# Mutating a nanobody against a Streptomyces lectin domain

The target is a ricin-type beta-trefoil lectin domain protein from Streptomyces: MSDGAAAASGPGPSRSARIFVSRATGACLDHSLDQKLRTYACNGLSYQRWTVHRLPDGTHRLRNHATGACLDHGETGLRSVDCSASATQKWTFTTWPDDSVELRSAATAACLDDSVALGLRALPCTRTSRQKWG

The starting binder is a 120-residue nanobody: EVQLLESGGGEVQPGGSLRLSCAASGFTFSSSVMSWYRQAPGKQREWVSEITSSGTTYYAESVKGRFTISRDNAKNTLYLQMSSLRAEDTAVYYCAKLSIVSRGFATLHWGQGTLVTVKP

The predicted pose of the binder on its target:
Amino acid sequence: MSDGAAAASGPGPSRSARIFVSRATGACLDHSLDQKLRTYACNGLSYQRWTVHRLPDGTHRLRNHATGACLDHGETGLRSVDCSASATQKWTFTTWPDDSVELRSAATAACLDDSVALGLRALPCTRTSRQKWG
Amino acid sequence: EVQLLESGGGEVQPGGSLRLSCAASGFTFSSSVMSWYRQAPGKQREWVSEITSSGTTYYAESVKGRFTISRDNAKNTLYLQMSSLRAEDTAVYYCAKLSIVSRGFATLHWGQGTLVTVKP
């Protein structure tokens, strides 16, 4: 069974979803068709819940619960779009000793980055709180 | 602990209506965001609708205008009124409660589900 496997059917154990909280701003990774991909005040809604699917090559695909779209970074920028097998939807996770996570694009080598000044971006990896999630 | 029991599923013809119920216990229902998810045969479980503690409602695009979520805090019960049902609505429907655990993790709690079958 792959990482972030689909929620099992039927009764039984609790299931988990991932919420990505920016260590720089305290806001949550959020996607809706109206407001696009952004960070936004954490609210516990499905727009901020993500299923993480671990792929055979060790990278991860992130699918939003509310929109069904996948986190994507390629030549056209950082987006959430229909899920596919594209390398632009593959993310390498690095977990730091403080349990925060860095998300690095397999396609572009950029890191998911959030700050008050710039908002949500994909930028060169710096290992700073702007690029730590969790 | 958290217990959720869905009911009200059954067979219905296209264009028909059903009302699903979810009896909740083991947590403070009135302060919780409550959701419905569904899983069609061979597909991933997908989000359908949710309602905040203050009564604000949200819907997946595929059900907007046809489904209505509501809650009765006095009875600790969540509802989904489904109308204008279509074959693609055939699924097991799950009531869900989200708990935020720590460090970006959340746990979804749900019960056994209730089957809705829309006959072609």

The site combines target strand residues, including Ala17, Arg18, Ile19 and Asp99, with loop residues such as Arg15, Leu45, Ser46, Tyr47, Arg49 and His65. The binder's CDR3 loop pairs with the backbone of target Arg15, Ala17 and Ile19, while CDR1, CDR2 and part of the framework meet the loop carrying target Leu45 and Arg49. Numbering runs sequentially along each chain and follows no antibody scheme.

All structures and binding effects here are computed, not measured. Each mutant is made from, and compared with, the best design so far, called the working design.

1. With R103P+F105Y, the binder is predicted to bind the target less avidly. In the starting CDR3, Arg103 forms a salt bridge with target Asp99, and Phe105 lies against target Arg18. Proline removes the charge and restricts the backbone, while tyrosine adds a hydroxyl to the ring. The mutant cannot be placed reliably on the target, and either mutation could be responsible.

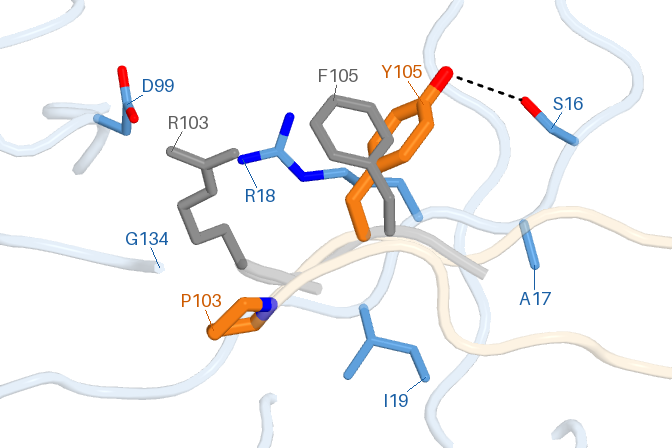
R103P+F105Y near target Arg18 and Asp99, with old side chains gray, new ones orange and target residues blue. Dashes in these pictures mark polar contacts in a single prediction; the text goes by what most predictions agree on, which may be fewer bonds.

2. L98S, within CDR3, disfavors predicted binding. Binder Leu98 rests against target Arg49, whose side chain offers a hydrocarbon stretch as well as a charge. Serine is probably too short and polar to cover it, although no dependable structure emerges to confirm this.

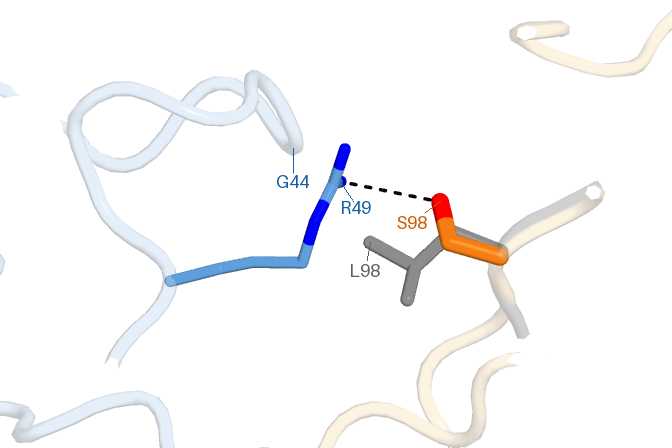
L98S beside target Gly44 and Arg49.

3. With E50L, the binder is expected to hold the target far less firmly. Glu50, in CDR2, touches target Leu45, hydrogen-bonds to the backbone and side chain of target Ser46, and pairs with the charge of target Arg49. Leucine can make none of these polar bonds, which may explain why the mutant finds no clear binding position.

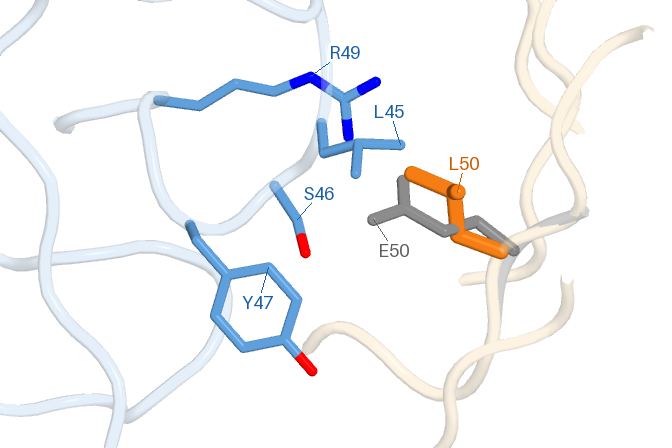
E50L laid onto the earlier design's pose, with target Leu45, Ser46 and Arg49.

4. The computed outcome of L108T is an improvement in binding. This CDR3 position keeps its backbone hydrogen bond with target Arg15, and the new hydroxyl bonds to target Arg49. The binder also shifts: its Tyr37 exchanges target Arg49 for Ser46, its Glu50 loses the salt bridge, and its Ile100 and Ala106 settle against target Ile19 and Ala17, respectively. The gain may come from the new bond or the rearrangement. This mutant replaces the starting binder as the working design.

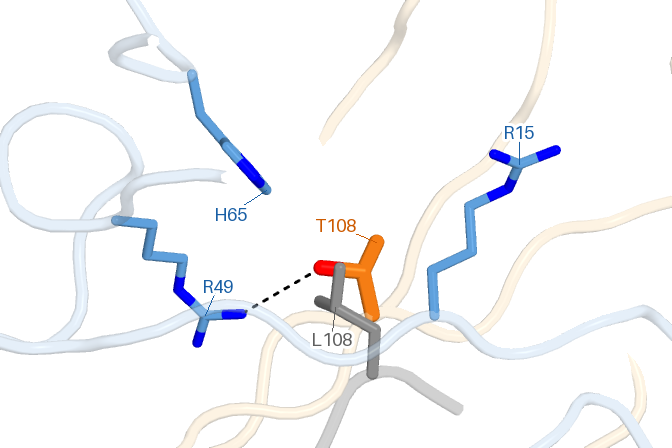
L108T among target Arg15, Arg49 and His65.

5. With S35D+I100Y, the binder is predicted to bind far less avidly. Ser35 in CDR1 only grazes target Ser46, while Ile100 in CDR3 fits against target Ile19 and Gly44. A poorly accommodated charge or an oversized ring could each disrupt this fit, but the mutant complex is too uncertain to distinguish them.

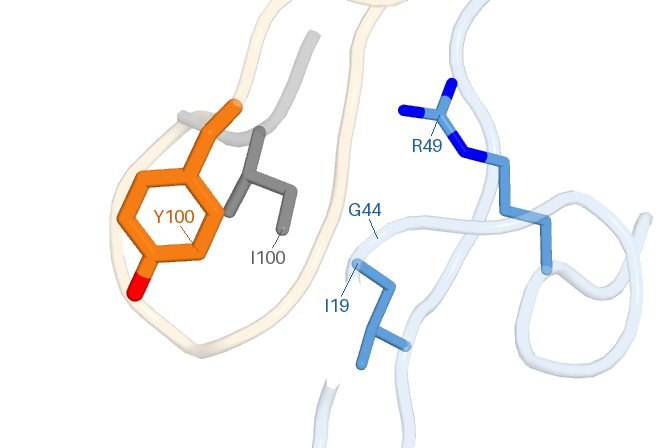
I100Y laid onto the earlier design's pose, with target Ile19, Gly44 and Arg49.

6. L98Q+T108Y strongly disfavors binding in the model. Both CDR3 positions meet target Arg49 in the working design, Leu98 by packing and Thr108 by a hydrogen bond. Glutamine makes the first contact polar, and tyrosine may crowd the second. No convincing complex results.

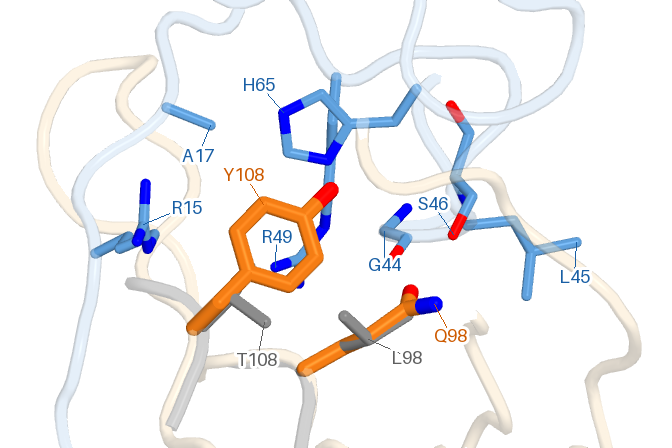
L98Q+T108Y laid onto the earlier design's pose, near target Arg15, Arg49 and His65.

7. With V33A+I100D, the binder is expected to hold the target less firmly. Binder Val33, in CDR1, contacts target Leu45, and binder Ile100 contacts target Ile19 and Gly44. Shortening one side chain and charging the other plausibly sacrifices hydrophobic packing, though the mutant's placement is unresolved.

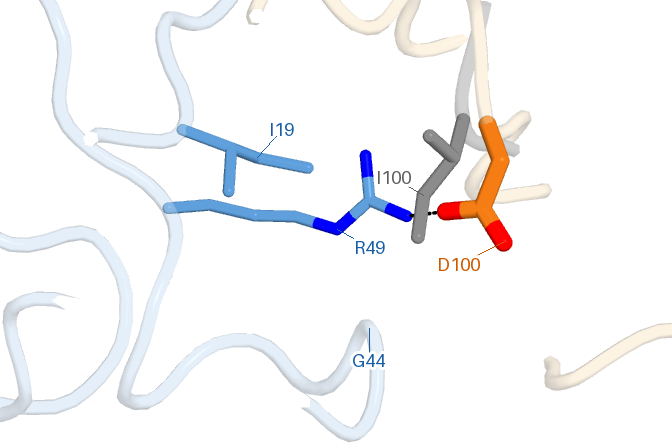
I100D near target Ile19, Gly44 and Arg49.

8. The computed outcome of A106M is a large loss of binding. Ala106, in CDR3, pairs with the backbone of target Ala17 and nestles against that residue and target Ile19. The mutant has no trustworthy docked position, suggesting that methionine lacks room where the two backbones approach so closely.

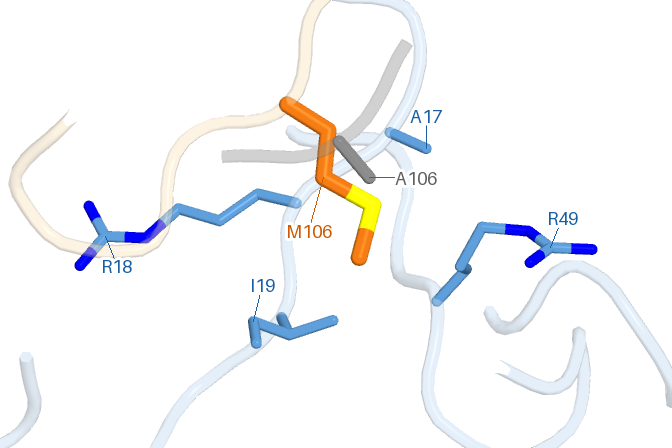
A106M beside target Ala17, Arg18, Ile19 and Arg49.

9. With E50D+F105W, the binder is predicted to bind more avidly. The shorter Asp50 keeps the hydrogen bonds to target Ser46 and the contact with target Leu45. Trp105 still covers target Arg18, a good partner for a broad aromatic ring, and also reaches target Gly4. As the binder shifts, its Trp47 gains a hydrogen bond to target Ser46, while its Val33 and Ala106 lose their packing. Neither mutation can be credited alone, and both join L108T in the working design.

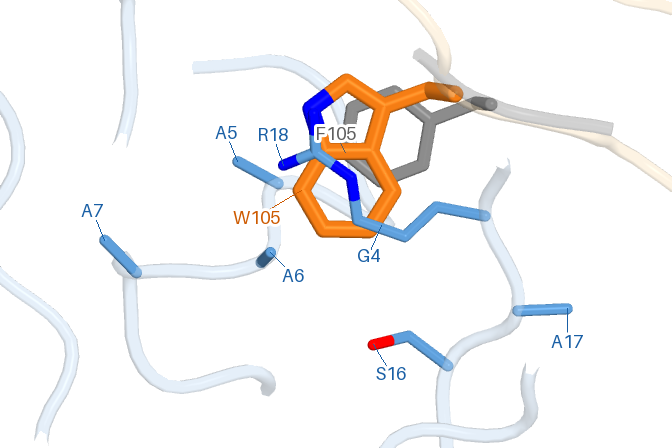
F105W with target Gly4, Ala17 and Arg18.

10. A106K+T108A, within CDR3, strongly disfavors predicted binding. Binder Ala106 now only brushes target Ala17 and Arg18, and Thr108 has no persistent partner, so lost contacts explain little. The mutant's geometry is uncertain, but a long lysine may be as hard to accommodate at 106 as methionine.

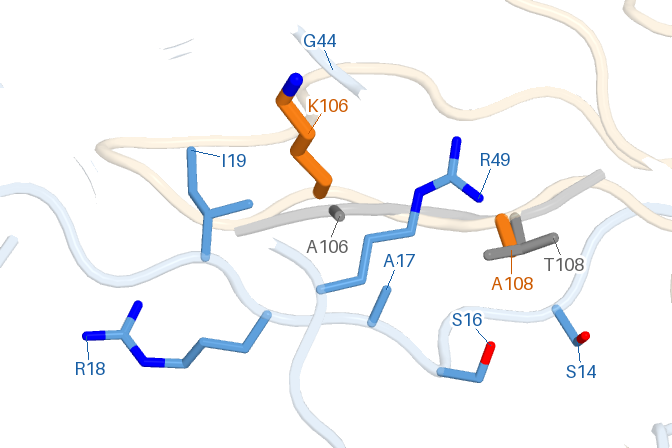
A106K+T108A near target Ala17, Arg18, Ile19 and Arg49.

11. With D50G+W105Y, the binder is expected to hold the target far less firmly. Glycine removes the carboxylate that bonds to target Ser46, and tyrosine offers a smaller ring to target Gly4 and Arg18. No reliable complex is obtained. The result echoes E50L, although the second mutation may contribute.

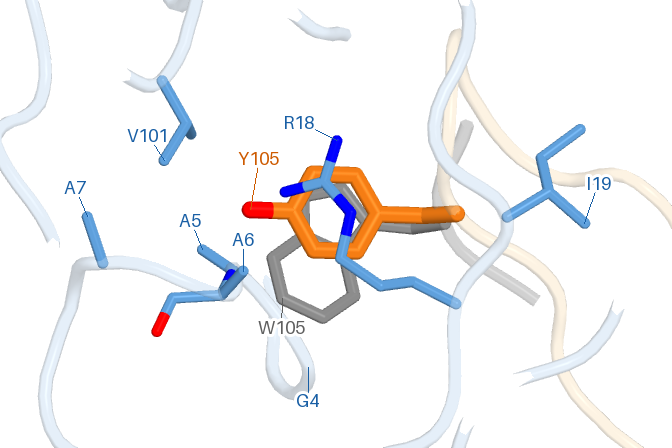
W105Y laid onto the earlier design's pose, with target Gly4, Arg18 and Ile19.

12. The computed outcome of R103P+W105Y is a loss of binding. The backbone hydrogen bond from binder Arg103 to target Arg18 disappears, and proline merely skims target Arg23 and Gly134. Tyr105 keeps contact with target Arg18 but not Gly4. New packing, of binder Trp47 on target His65 and binder Leu98 and Ala106 on target Ile19, apparently fails to compensate.

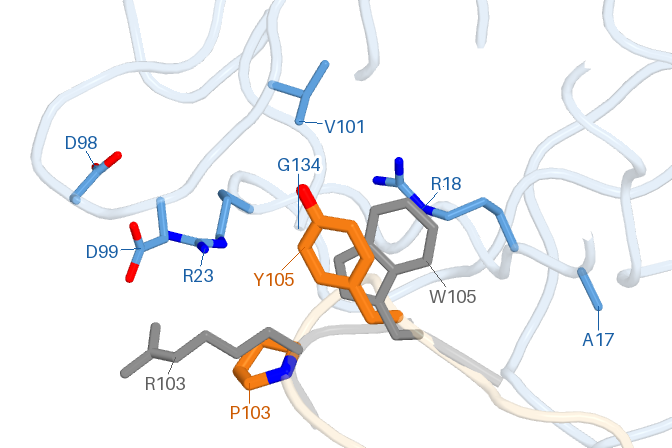
R103P+W105Y near target Arg18, Arg23, Asp99 and Gly134.

13. With T107Y+T108L, the binder is predicted to bind far more avidly. Neither CDR3 threonine has a lasting target contact beforehand. The restored Leu108 leans on target Arg49, while Tyr107 finds no stable partner. Binder Val33 and Trp110 gain packing against target Leu45 and Arg15, respectively, and binder Ile100 leaves target Ile19. Since threonine is favored over leucine in mutant 4, the preference at 108 may depend on its surroundings, or Tyr107 may help in a way the contacts do not show. Both mutations enter the working design.

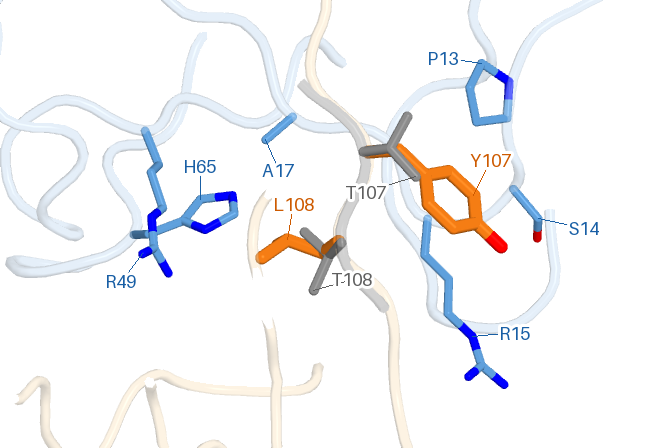
T107Y+T108L near target Ser14, Arg15, Arg49 and His65.

14. L98E+R103G strongly disfavors binding in the model. Glutamate might seem a natural partner for target Arg49, but it replaces the nonpolar surface of binder Leu98. Glycine removes binder Arg103's salt bridge to target Asp99 and may loosen CDR3. With no well-defined mutant complex, the cause remains open.

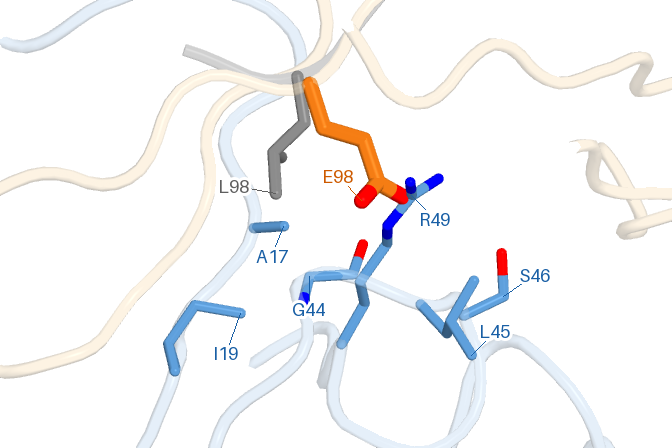
L98E laid onto the earlier design's pose, near target Ile19, Gly44 and Arg49.

15. With D50E+R103P, the binder is expected to hold the target about as firmly as before. Glu50 keeps the bonds to target Ser46 and adds a salt bridge to target Arg49, while Pro103 gives up target Arg18 and Asp99. The binder shifts, gaining CDR3 packing on target Ser16 and Ile19 but losing contacts made by its Val33, Ser35 and Trp47. Gains and losses may cancel, and the working design is retained.

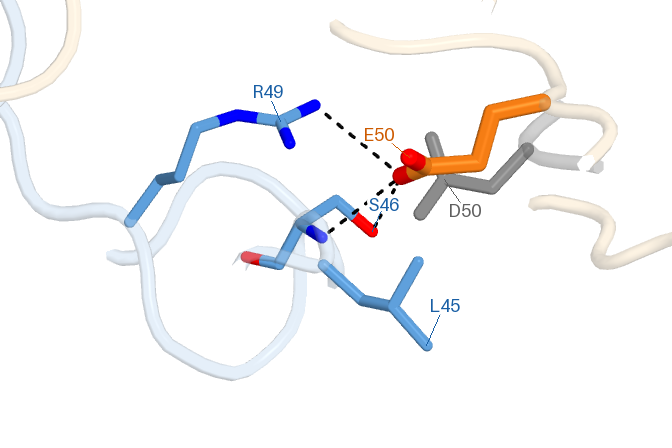
D50E beside target Leu45, Ser46 and Arg49.

The best design is mutant 13, which differs from the start by E50D+F105W+T107Y. It is predicted to bind far better than the starting binder, through a confidently modelled interface.

Its sequence is: EVQLLESGGGEVQPGGSLRLSCAASGFTFSSSVMSWYRQAPGKQREWVSDITSSGTTYYAESVKGRFTISRDNAKNTLYLQMSSLRAEDTAVYYCAKLSIVSRGWAYLHWGQGTLVTVKP

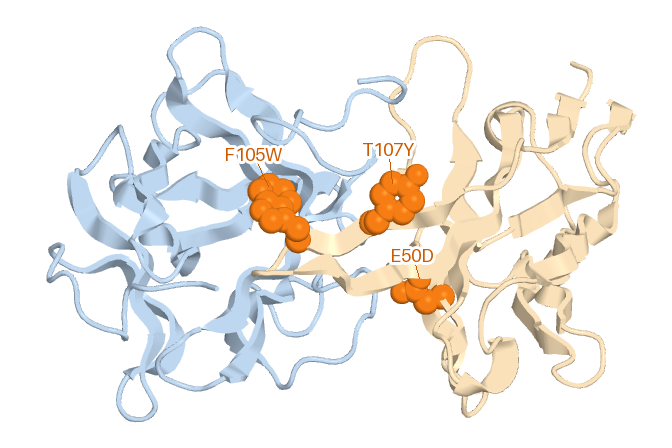
The final complex, with the target pale blue, the binder pale orange and the side chains of E50D+F105W+T107Y as orange spheres.

The predictions favor a binder that grips both the target's Leu45 to Arg49 loop and its Ala17 to Ile19 strand. At the loop, they favor an acidic residue at binder position 50 to hydrogen-bond with target Ser46, and leucine at 98 against target Arg49. Position 108 can meet the same arginine with leucine or threonine, with leucine alongside Tyr107 in the best design. Binder Val33, Ser35, Tyr37, Trp47 and Tyr58 complete this surface with packing and hydrogen bonds.

Along the strand, they favor backbone pairing through binder Gly104 and a small Ala106, with tryptophan or phenylalanine at 105 over target Arg18. Binder Arg103 pairs with target Asp99, though proline is tolerated there together with D50E. The clearest things to avoid are a nonpolar residue at 50, a small polar one at 98 and a long side chain at 106. Tyrosine at 105 and replacements of binder Ile100 also fare poorly, but are tested only alongside other mutations.